Biochemist: The target is a DUF6950 domain-containing protein from Rhodobacterales, or possibly one domain of it: MKPLYVMMHRWAATPFVWGESDCCLCLADWYNHVHGKDPAAHLRGQYCDALSCQRLCGWFSDPVTVIENCLETVGGRPLIDAPALGDVGVILIRSKDDDRPLPAGAIWLGDCWGCKGPTGATTINAQATRSLAVWGIGYEG

The starting design is an 82-residue minibinder: MSARERLEARIRRFLESQGVDVAEVEVTPEGEALIRTADPPPLFLSFALEPDGRVRAPSYMGEDKERAEELAVRLMEYLARN

The predicted pose of the binder on its target:
């Protein structure tokens, strides 16, 4: 089984917890698996809910800068237009109740995005969302 | 064929009998079954297999949570009987 799919099973099996395994830190877990360096080492355990996450790094205001700053701690990765398998992005997701779109960290699975939210890990059809940014991770592309 | 490979084949055959298009089944040395469907978007389903044949609470990732839960229940019942 490809490491990417093993990581998706780990997301499914790991509870969502702000500051431990959340929509941002789960991407850092993936990066660490691929490159052996933790781009979010400075954030782990430093917040415990959505409000403290926003106060610490501004995730909901500027998620692209949050991910870019994390990646810079480990040498940076290129912004790209089209994701390859295992590349990382920030997508906008909506709830069923017409709430404003919220940012989510996501991994490209070939035809869809994999992401982790408070209600669990899921897949999001590419046509159902808009990506704010995509970074080339170098897993398969 | 190893015991894990036999279990992988048994899981695949059952899921296919339920109309699931299975992309991959792997049983790890640690006793986890990892299942990915071939449908876009894929469904990821996993569970722990205890030595006595019991299946512990499943985990899933996918858009259709109700389908994942139904498949997990059917598979758990199947493995418990066989």
């Amino acid at each position: 089984m490809k490491p990417l799919y093993v990581m998706m099973h780990r997301w499914a099996a790991t509870p969502f917890v702000w500051g431990e395994s959340d929509c941002c830190l789960c991407l850092a877990d993936w990066y660490n698996h691929v490159h052996g360096k933790d781009p979010a080492a400075h954030l782990r355990g430093q917040y415990c809910d959505a409000l403290s996450c926003q106060r610490l790094c501004g995730w909901f205001s500027d998620p692209v800068t949050v991910i870019e700053n994390c990646l810079e701690t480990v040498g940076g990765r290129p912004l790209i237009d089209a994701p390859a398998l295992g590349d990382v992005g920030v997508i906008l997701i909506r709830s069923k109740d017409d709430d404003r779109p919220l940012p989510a960290g996501a991994i490209w699975l070939g035809d869809c995005w994999g992401c982790k939210g408070p209600t669990g890990a899921t897949t999001i059809n590419a046509q159902a969302t808009r990506s704010l940014a995509v970074w080339g991770i170098g897993y398969e592309g | 064929m190893s015991a894990r490979e036999r279990l992988e084949a048994r899981i695949r055959r059952f899921l296919e009998s339920q109309g699931v298009d299975v992309a991959e089944v792997e049983v790890t040395p640690e006793g986890e079954a990892l299942i990915r469907t071939a449908d876009p978007p894929p469904l990821f389903l996993s569970f722990a297999l205890e030595p006595d044949g019991r299946v512990r609470a499943p985990s899933y990732m996918g858009e259709d949570k109700e389908r994942a839960e139904e498949l997990a229940v059917r598979l758990m019942e199947y493995l418990a009987r066989n």

Where do they meet?

Structural biologist: The target offers M1, a helical face bearing Y5, M8, H9, A12 and A13, and strand residues C112, G114 and A121 to T123. The binder's E24 and E26 hydrogen-bond to the backbone of M1, L34 touches M1 and H9, and R36 lies against Y5. Its F44 covers Y5, M8 and H9, S59 meets A12 and A13, and M61 reaches from M8 to G114, A121 and T122. From the binder's loops, P41 touches C112 and T123, and the G62 backbone bonds to T122.

Every residue I mention from 24 to 65 is the binder's, and the others are the target's. All structures and binding outcomes here are predicted rather than measured.

Biochemist: The first step is R36M+F44Q. What happens?

Structural biologist: It is a far poorer predicted binder, so the start remains the working design. R36 and F44 both rest on the target helix, whereas the variant cannot be placed reliably. Trading an aromatic ring for a polar amide may remove a hydrophobic anchor, though R36M could contribute.

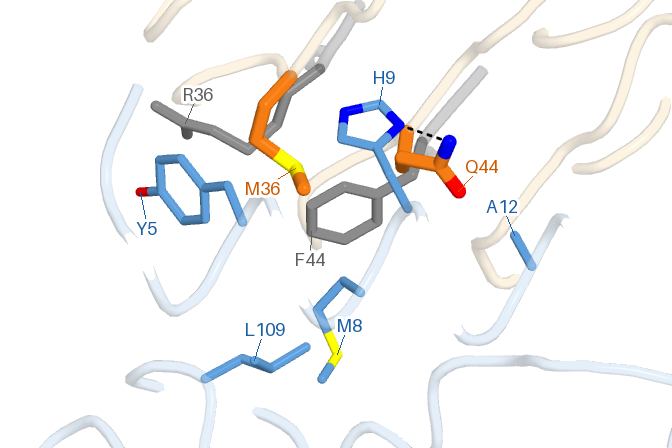
Close-up of R36M+F44Q near target Y5, M8 and H9, with old side chains gray, new ones orange and target residues blue. These views use one predicted model apiece and draw its polar contacts as dashes; the description keeps to bonds found in a majority of the models.

Biochemist: What about M61S+G62P?

Structural biologist: That comes out far behind in the prediction. The binder shifts, losing the methionine's contacts, the bond to T122 and the hold of S59 on both alanines. P62 ends up against T119, and new backbone bonds form elsewhere. Serine is probably too short to replace methionine, and proline has no backbone NH to donate.

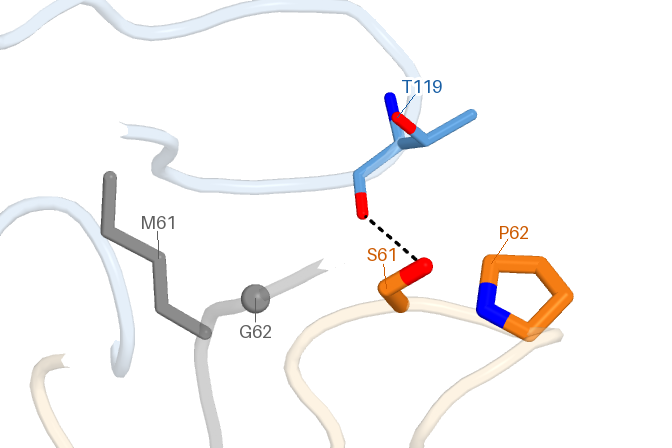
M61S+G62P beside target T119, with the old binder laid onto the new pose.

Biochemist: And I35L+S59G+K65R?

Structural biologist: It is predicted to bind worse. Without a side chain, position 59 only grazes A12 and A13, and E26 loses its bond to M1. Position 35 stays marginal, while R65 gains a bond to the T119 backbone. The losses apparently outweigh that gain.

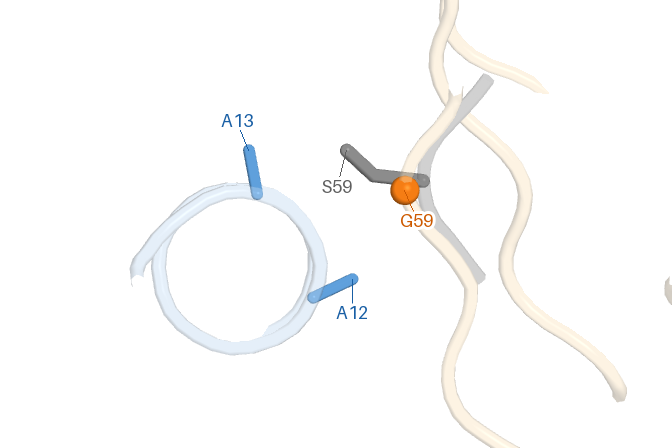
S59G beside target A12 and A13.

Biochemist: How does E26I+S59I+K65Q fare?

Structural biologist: It is predicted to be very harmful, and no dependable pose emerges. Isoleucine cannot make the glutamate's hydrogen bond to M1, and at 59 it may be too bulky against A12 and A13. K65 has little contact to lose.

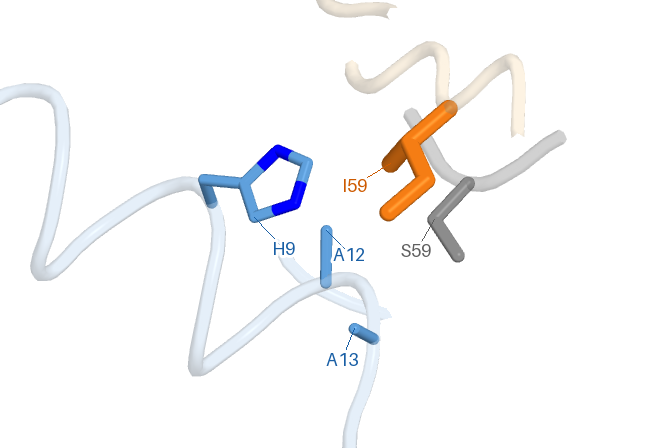
S59I with target H9, A12 and A13.

Biochemist: What does E50D+P58A+E63S do?

Structural biologist: It gives a better predicted binder and becomes the working design. Positions 50 and 58 have no lasting target contact before or after, and 63 still just brushes T122 and T123. The gains lie elsewhere: S46 hydrogen-bonds to H9, and G62 pairs backbone to backbone with A121. Removing a proline from the strand carrying S59 and M61 may let it settle, but no mutation is isolated here.

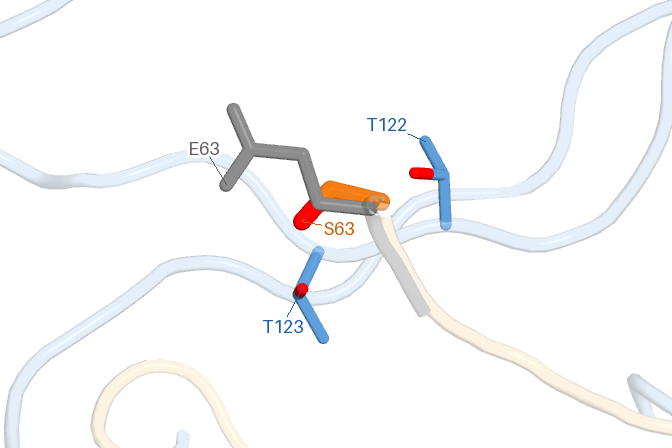
E63S beside target T122 and T123.

Biochemist: From there, what about E32W+F44I?

Structural biologist: The pair is predicted to bind much worse. W32 makes a new contact with A13, but I44 keeps only M8 and H9, whereas phenylalanine in the working design also reaches Y5 and L109. The G62 pairing with A121 and the P41 contact with T123 disappear too. Isoleucine seems to lack the ring's reach.

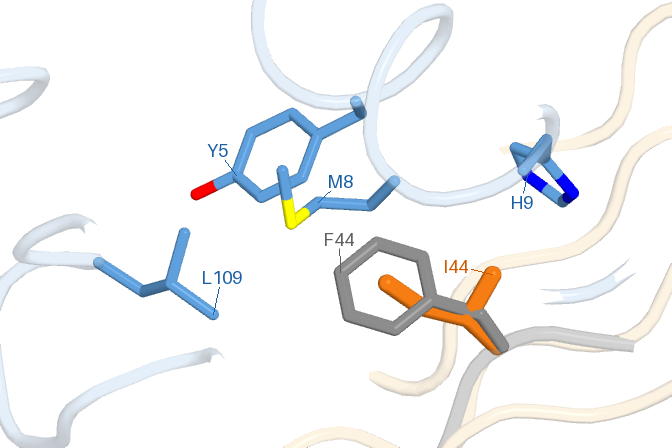
F44I among target Y5, M8, H9 and L109.

Biochemist: And P51E+M61S+S63E?

Structural biologist: This step comes out behind in the prediction. S61 retains only A121 from the methionine's partners, and neither glutamate holds a target contact. The hydrogen bonds from S46 and G62 vanish. New backbone bonds from I35 to H9 and P42 to T123 apparently do not compensate.

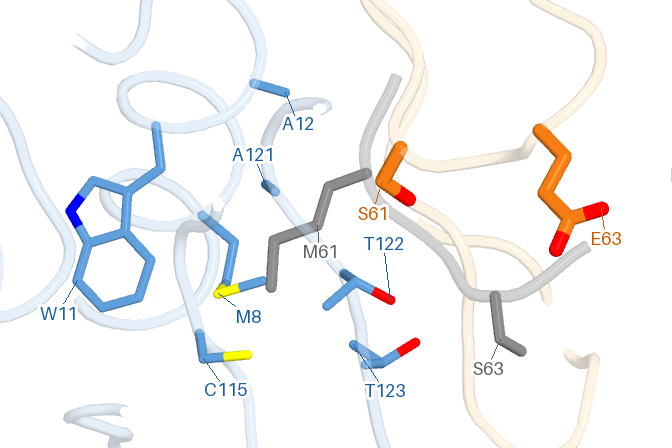
M61S+S63E with target M8 and A121 to T123.

Biochemist: What comes of L45S+M61V+K65L?

Structural biologist: A much poorer predicted binder. Position 45 keeps its backbone bond to H9, and 65 loses only a glancing touch on T119. V61 meets A12, A121 and T122 but misses M8 and G114, while S59 slips off A13. That suggests position 61 needs length as well as hydrophobicity.

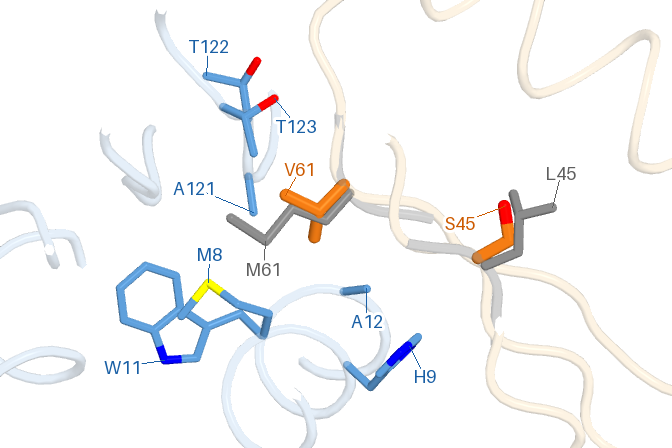
L45S+M61V with target M8, H9, A12, A121 and T122.

Biochemist: How about P40R+G62A?

Structural biologist: It is predicted to be helpful, and both mutations join the working design. P40 has no stable partner, but the long, positively charged R40 forms a salt bridge with the target's D111. A62 preserves the glycine's backbone bonds to A121 and T122. M61 now also reaches T123, as does a hydrogen bond from the S63 backbone. The charge pair and the closer fit along the strand could both matter.

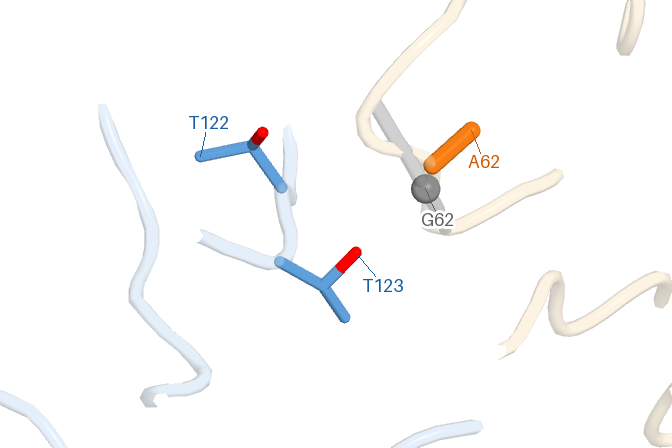
G62A beside target T122 and T123.

Biochemist: Next is E24R+E26M. What is the outcome?

Structural biologist: It falls far behind in the prediction. Both new side chains still touch M1, but the hydrogen bond from 26 to its backbone is gone. M1 begins the modelled chain, so acidic residues may suit its positive amino terminus better than arginine and methionine do.

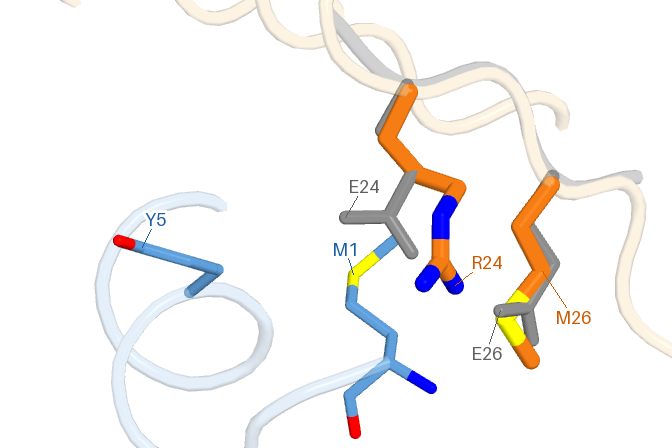
E24R+E26M with target M1 and Y5.

Biochemist: And F44L+S63D?

Structural biologist: Those are predicted to be very harmful together. Like isoleucine, leucine at 44 holds M8 and H9 but loses Y5. D63 gives up the backbone bond to T123 and merely skims that strand. Either loss could be responsible, although the first again points toward an aromatic ring at 44.

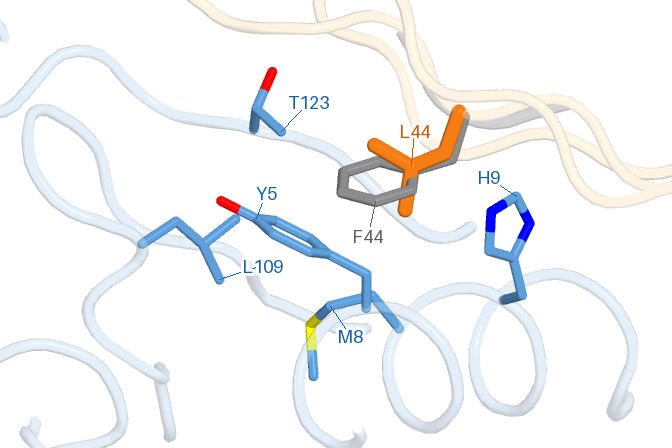
F44L with target Y5, M8 and H9.

Biochemist: What happens with L34Q+Y60F+A62E?

Structural biologist: The variant is predicted to bind far worse. Q34 still meets M1 and H9, and position 60 stays peripheral. E62 keeps the backbone pairing with A121 but bonds to T123 in place of T122, while S63 loses its own bond to T123. The cost may come from that rearrangement or from putting a polar amide in leucine's place.

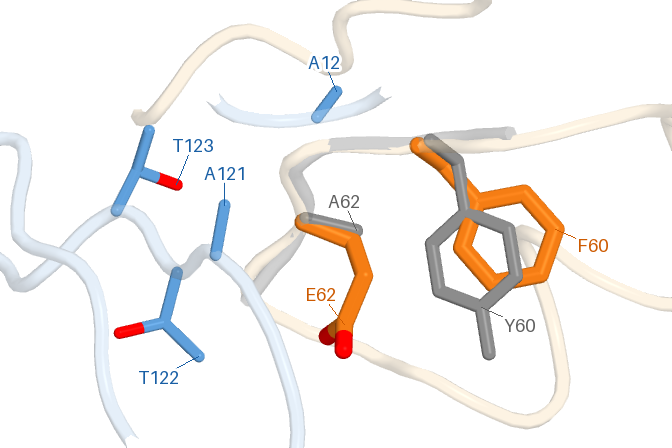
Y60F+A62E with target A12 and A121 to T123.

Biochemist: What about L45S+Y60F?

Structural biologist: It is a poorer predicted binder, and the contacts do not explain why. The backbone bond from 45 to H9 survives, 60 still hardly meets A12 and A121, and F44 even gains L109 and T123. Perhaps the original side chains support the binder's own fold.

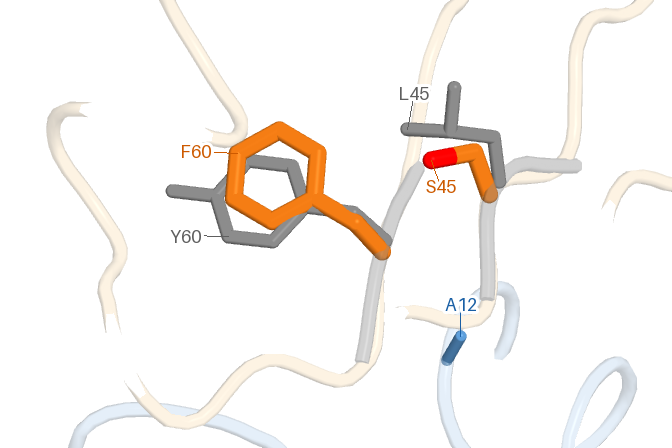
L45S+Y60F with target A12.

Biochemist: How does I35L+M61S compare?

Structural biologist: It comes out far behind in the prediction. Position 35 only grazes H9 either way, but serine surrenders the methionine's broad contact from M8 across to T123. Hydrogen bonds from S46 to H9, A62 to T122 and S63 to T123 go too, though P42 and F44 gain packing. I infer that M61 both fills space and steadies the adjoining loop.

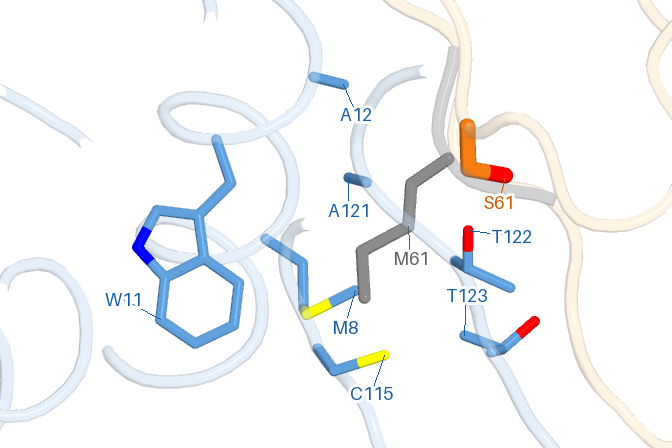
M61S with target M8, A12 and A121 to T123.

Biochemist: And I35Q+M61I+S63H?

Structural biologist: That is predicted to bind worse. I61 keeps M8, A121 and T122 and adds A12, but misses G114 and T123. H63 loses the backbone bond to T123, A62 its pairing with A121, and S59 its contact with A13. Position 35 remains marginal. Branched isoleucine seems only a partial substitute for flexible methionine.

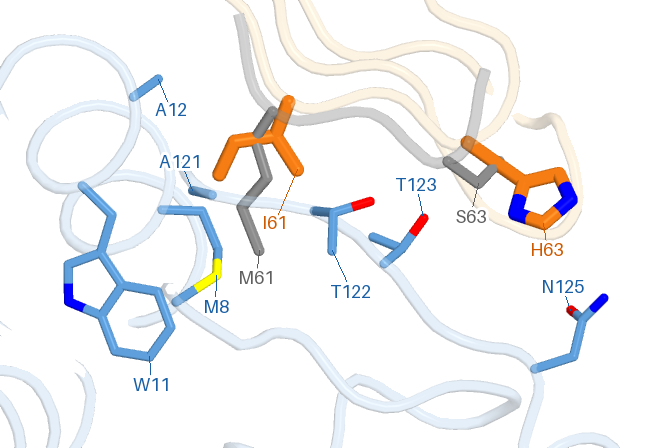
M61I+S63H with target M8, A12, A121 to T123 and N125.

Biochemist: What does L34E+F44Y give?

Structural biologist: A far poorer predicted binder. Both positions keep the same partners, so the contacts offer no explanation. Partly burying a carboxylate at 34 or a hydroxyl at 44 could be costly, since both must shed water. This pair cannot tell us whether tyrosine alone is tolerated.

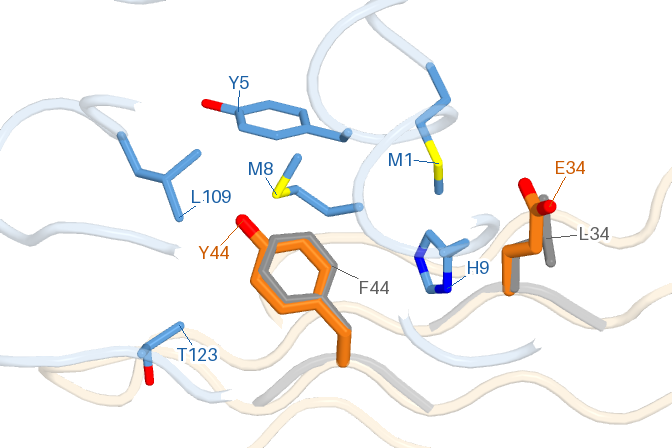
L34E+F44Y with target M1, Y5, M8 and H9.

Biochemist: How about E24M+R40I?

Structural biologist: The step is predicted to be very harmful. I40 touches D111 but cannot form the salt bridge. M24 still lies against M1, yet E26 loses its bond there and S59 loses A12. Keeping contact while removing the charges appears insufficient.

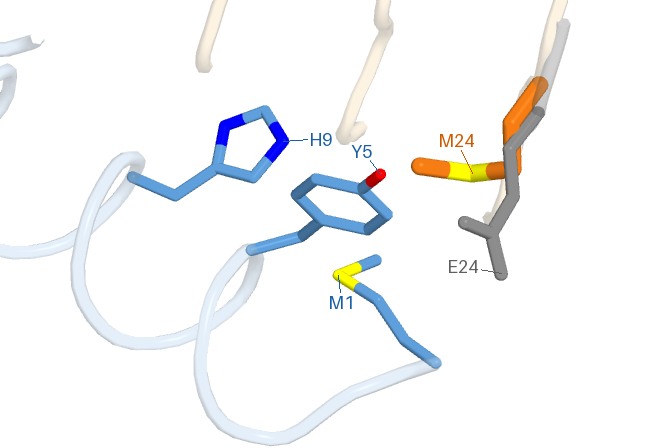
E24M with target M1, Y5 and H9.

Biochemist: And P42N+S59I?

Structural biologist: It is predicted to bind much worse. Where proline makes only faint contact, N42 rests on C112 and bonds through its backbone to T123. I59 retains A12 and A13, and F44 gains L109 and T123, but A62 loses its pairing with A121. Bulk at 59 might disturb that pairing, or losing proline might loosen the loop at 42.

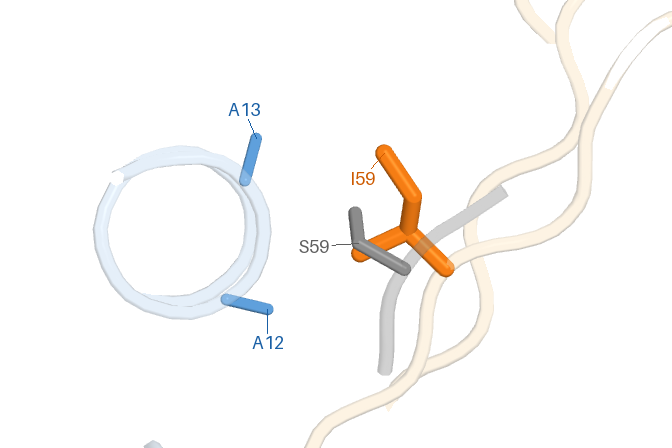
S59I beside target A12 and A13.

Biochemist: What happens with E26K+F44E+L45W?

Structural biologist: It lands far behind in the prediction, with no trustworthy placement on the target. The mutations reverse the charge beside M1, replace the ring over Y5, M8 and H9 with an acid, and enlarge a residue whose backbone bonds to H9. Any of these could contribute.

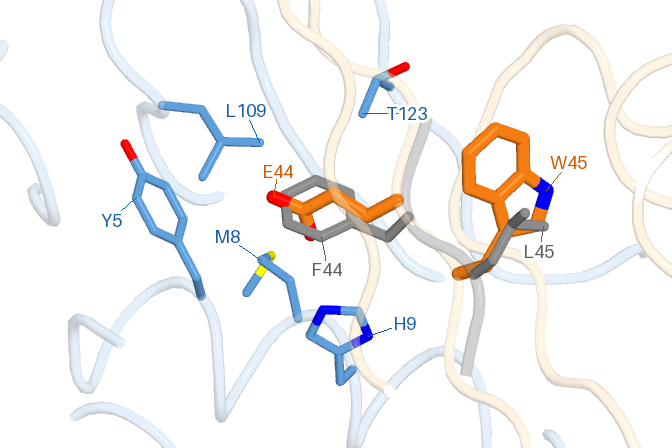
F44E+L45W near target Y5, M8 and H9, with the variant laid onto the earlier design's pose.

Biochemist: Which design is best overall?

Structural biologist: The one carrying E50D+P58A+E63S and P40R+G62A. It is a far better predicted binder than the start, with a confidently modelled interface. Its sequence is: MSARERLEARIRRFLESQGVDVAEVEVTPEGEALIRTADRPPLFLSFALDPDGRVRAASYMASDKERAEELAVRLMEYLARN

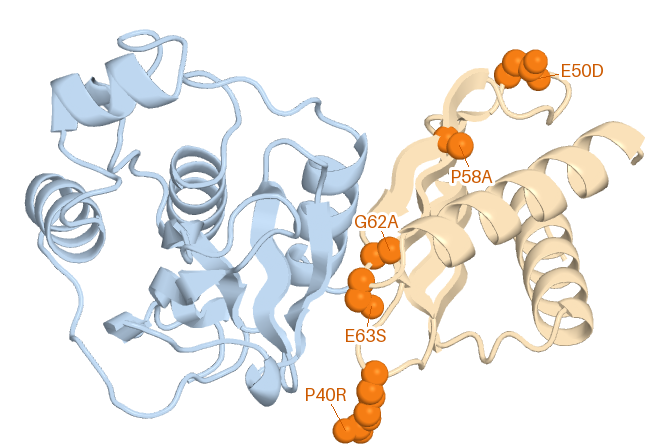
The whole final complex, with the target pale blue, the binder pale orange and side chains that differ from the start as orange spheres.

Biochemist: So what does this target want from a binder?

Structural biologist: The mutations come in groups, so individual preferences are inferences. The predictions favor two hydrophobic anchors: phenylalanine at 44 across the target's Y5, M8 and H9, and methionine at 61 between M8 and the target strands. Around them, they favor leucine at 34, serine at 59 against the two alanines, and small residues at 62 and 63, alanine and serine, whose backbones bond along A121 to T123. At the edges, they favor arginine at 40 opposite D111 and glutamates at 24 and 26 near M1.

They argue against non-aromatic residues at 44, short or branched ones at 61, polar ones at 34, glycine or isoleucine at 59, and removing those edge charges. Extra contacts alone do not ensure better predicted binding, particularly when the backbone bonds along the target strand are lost.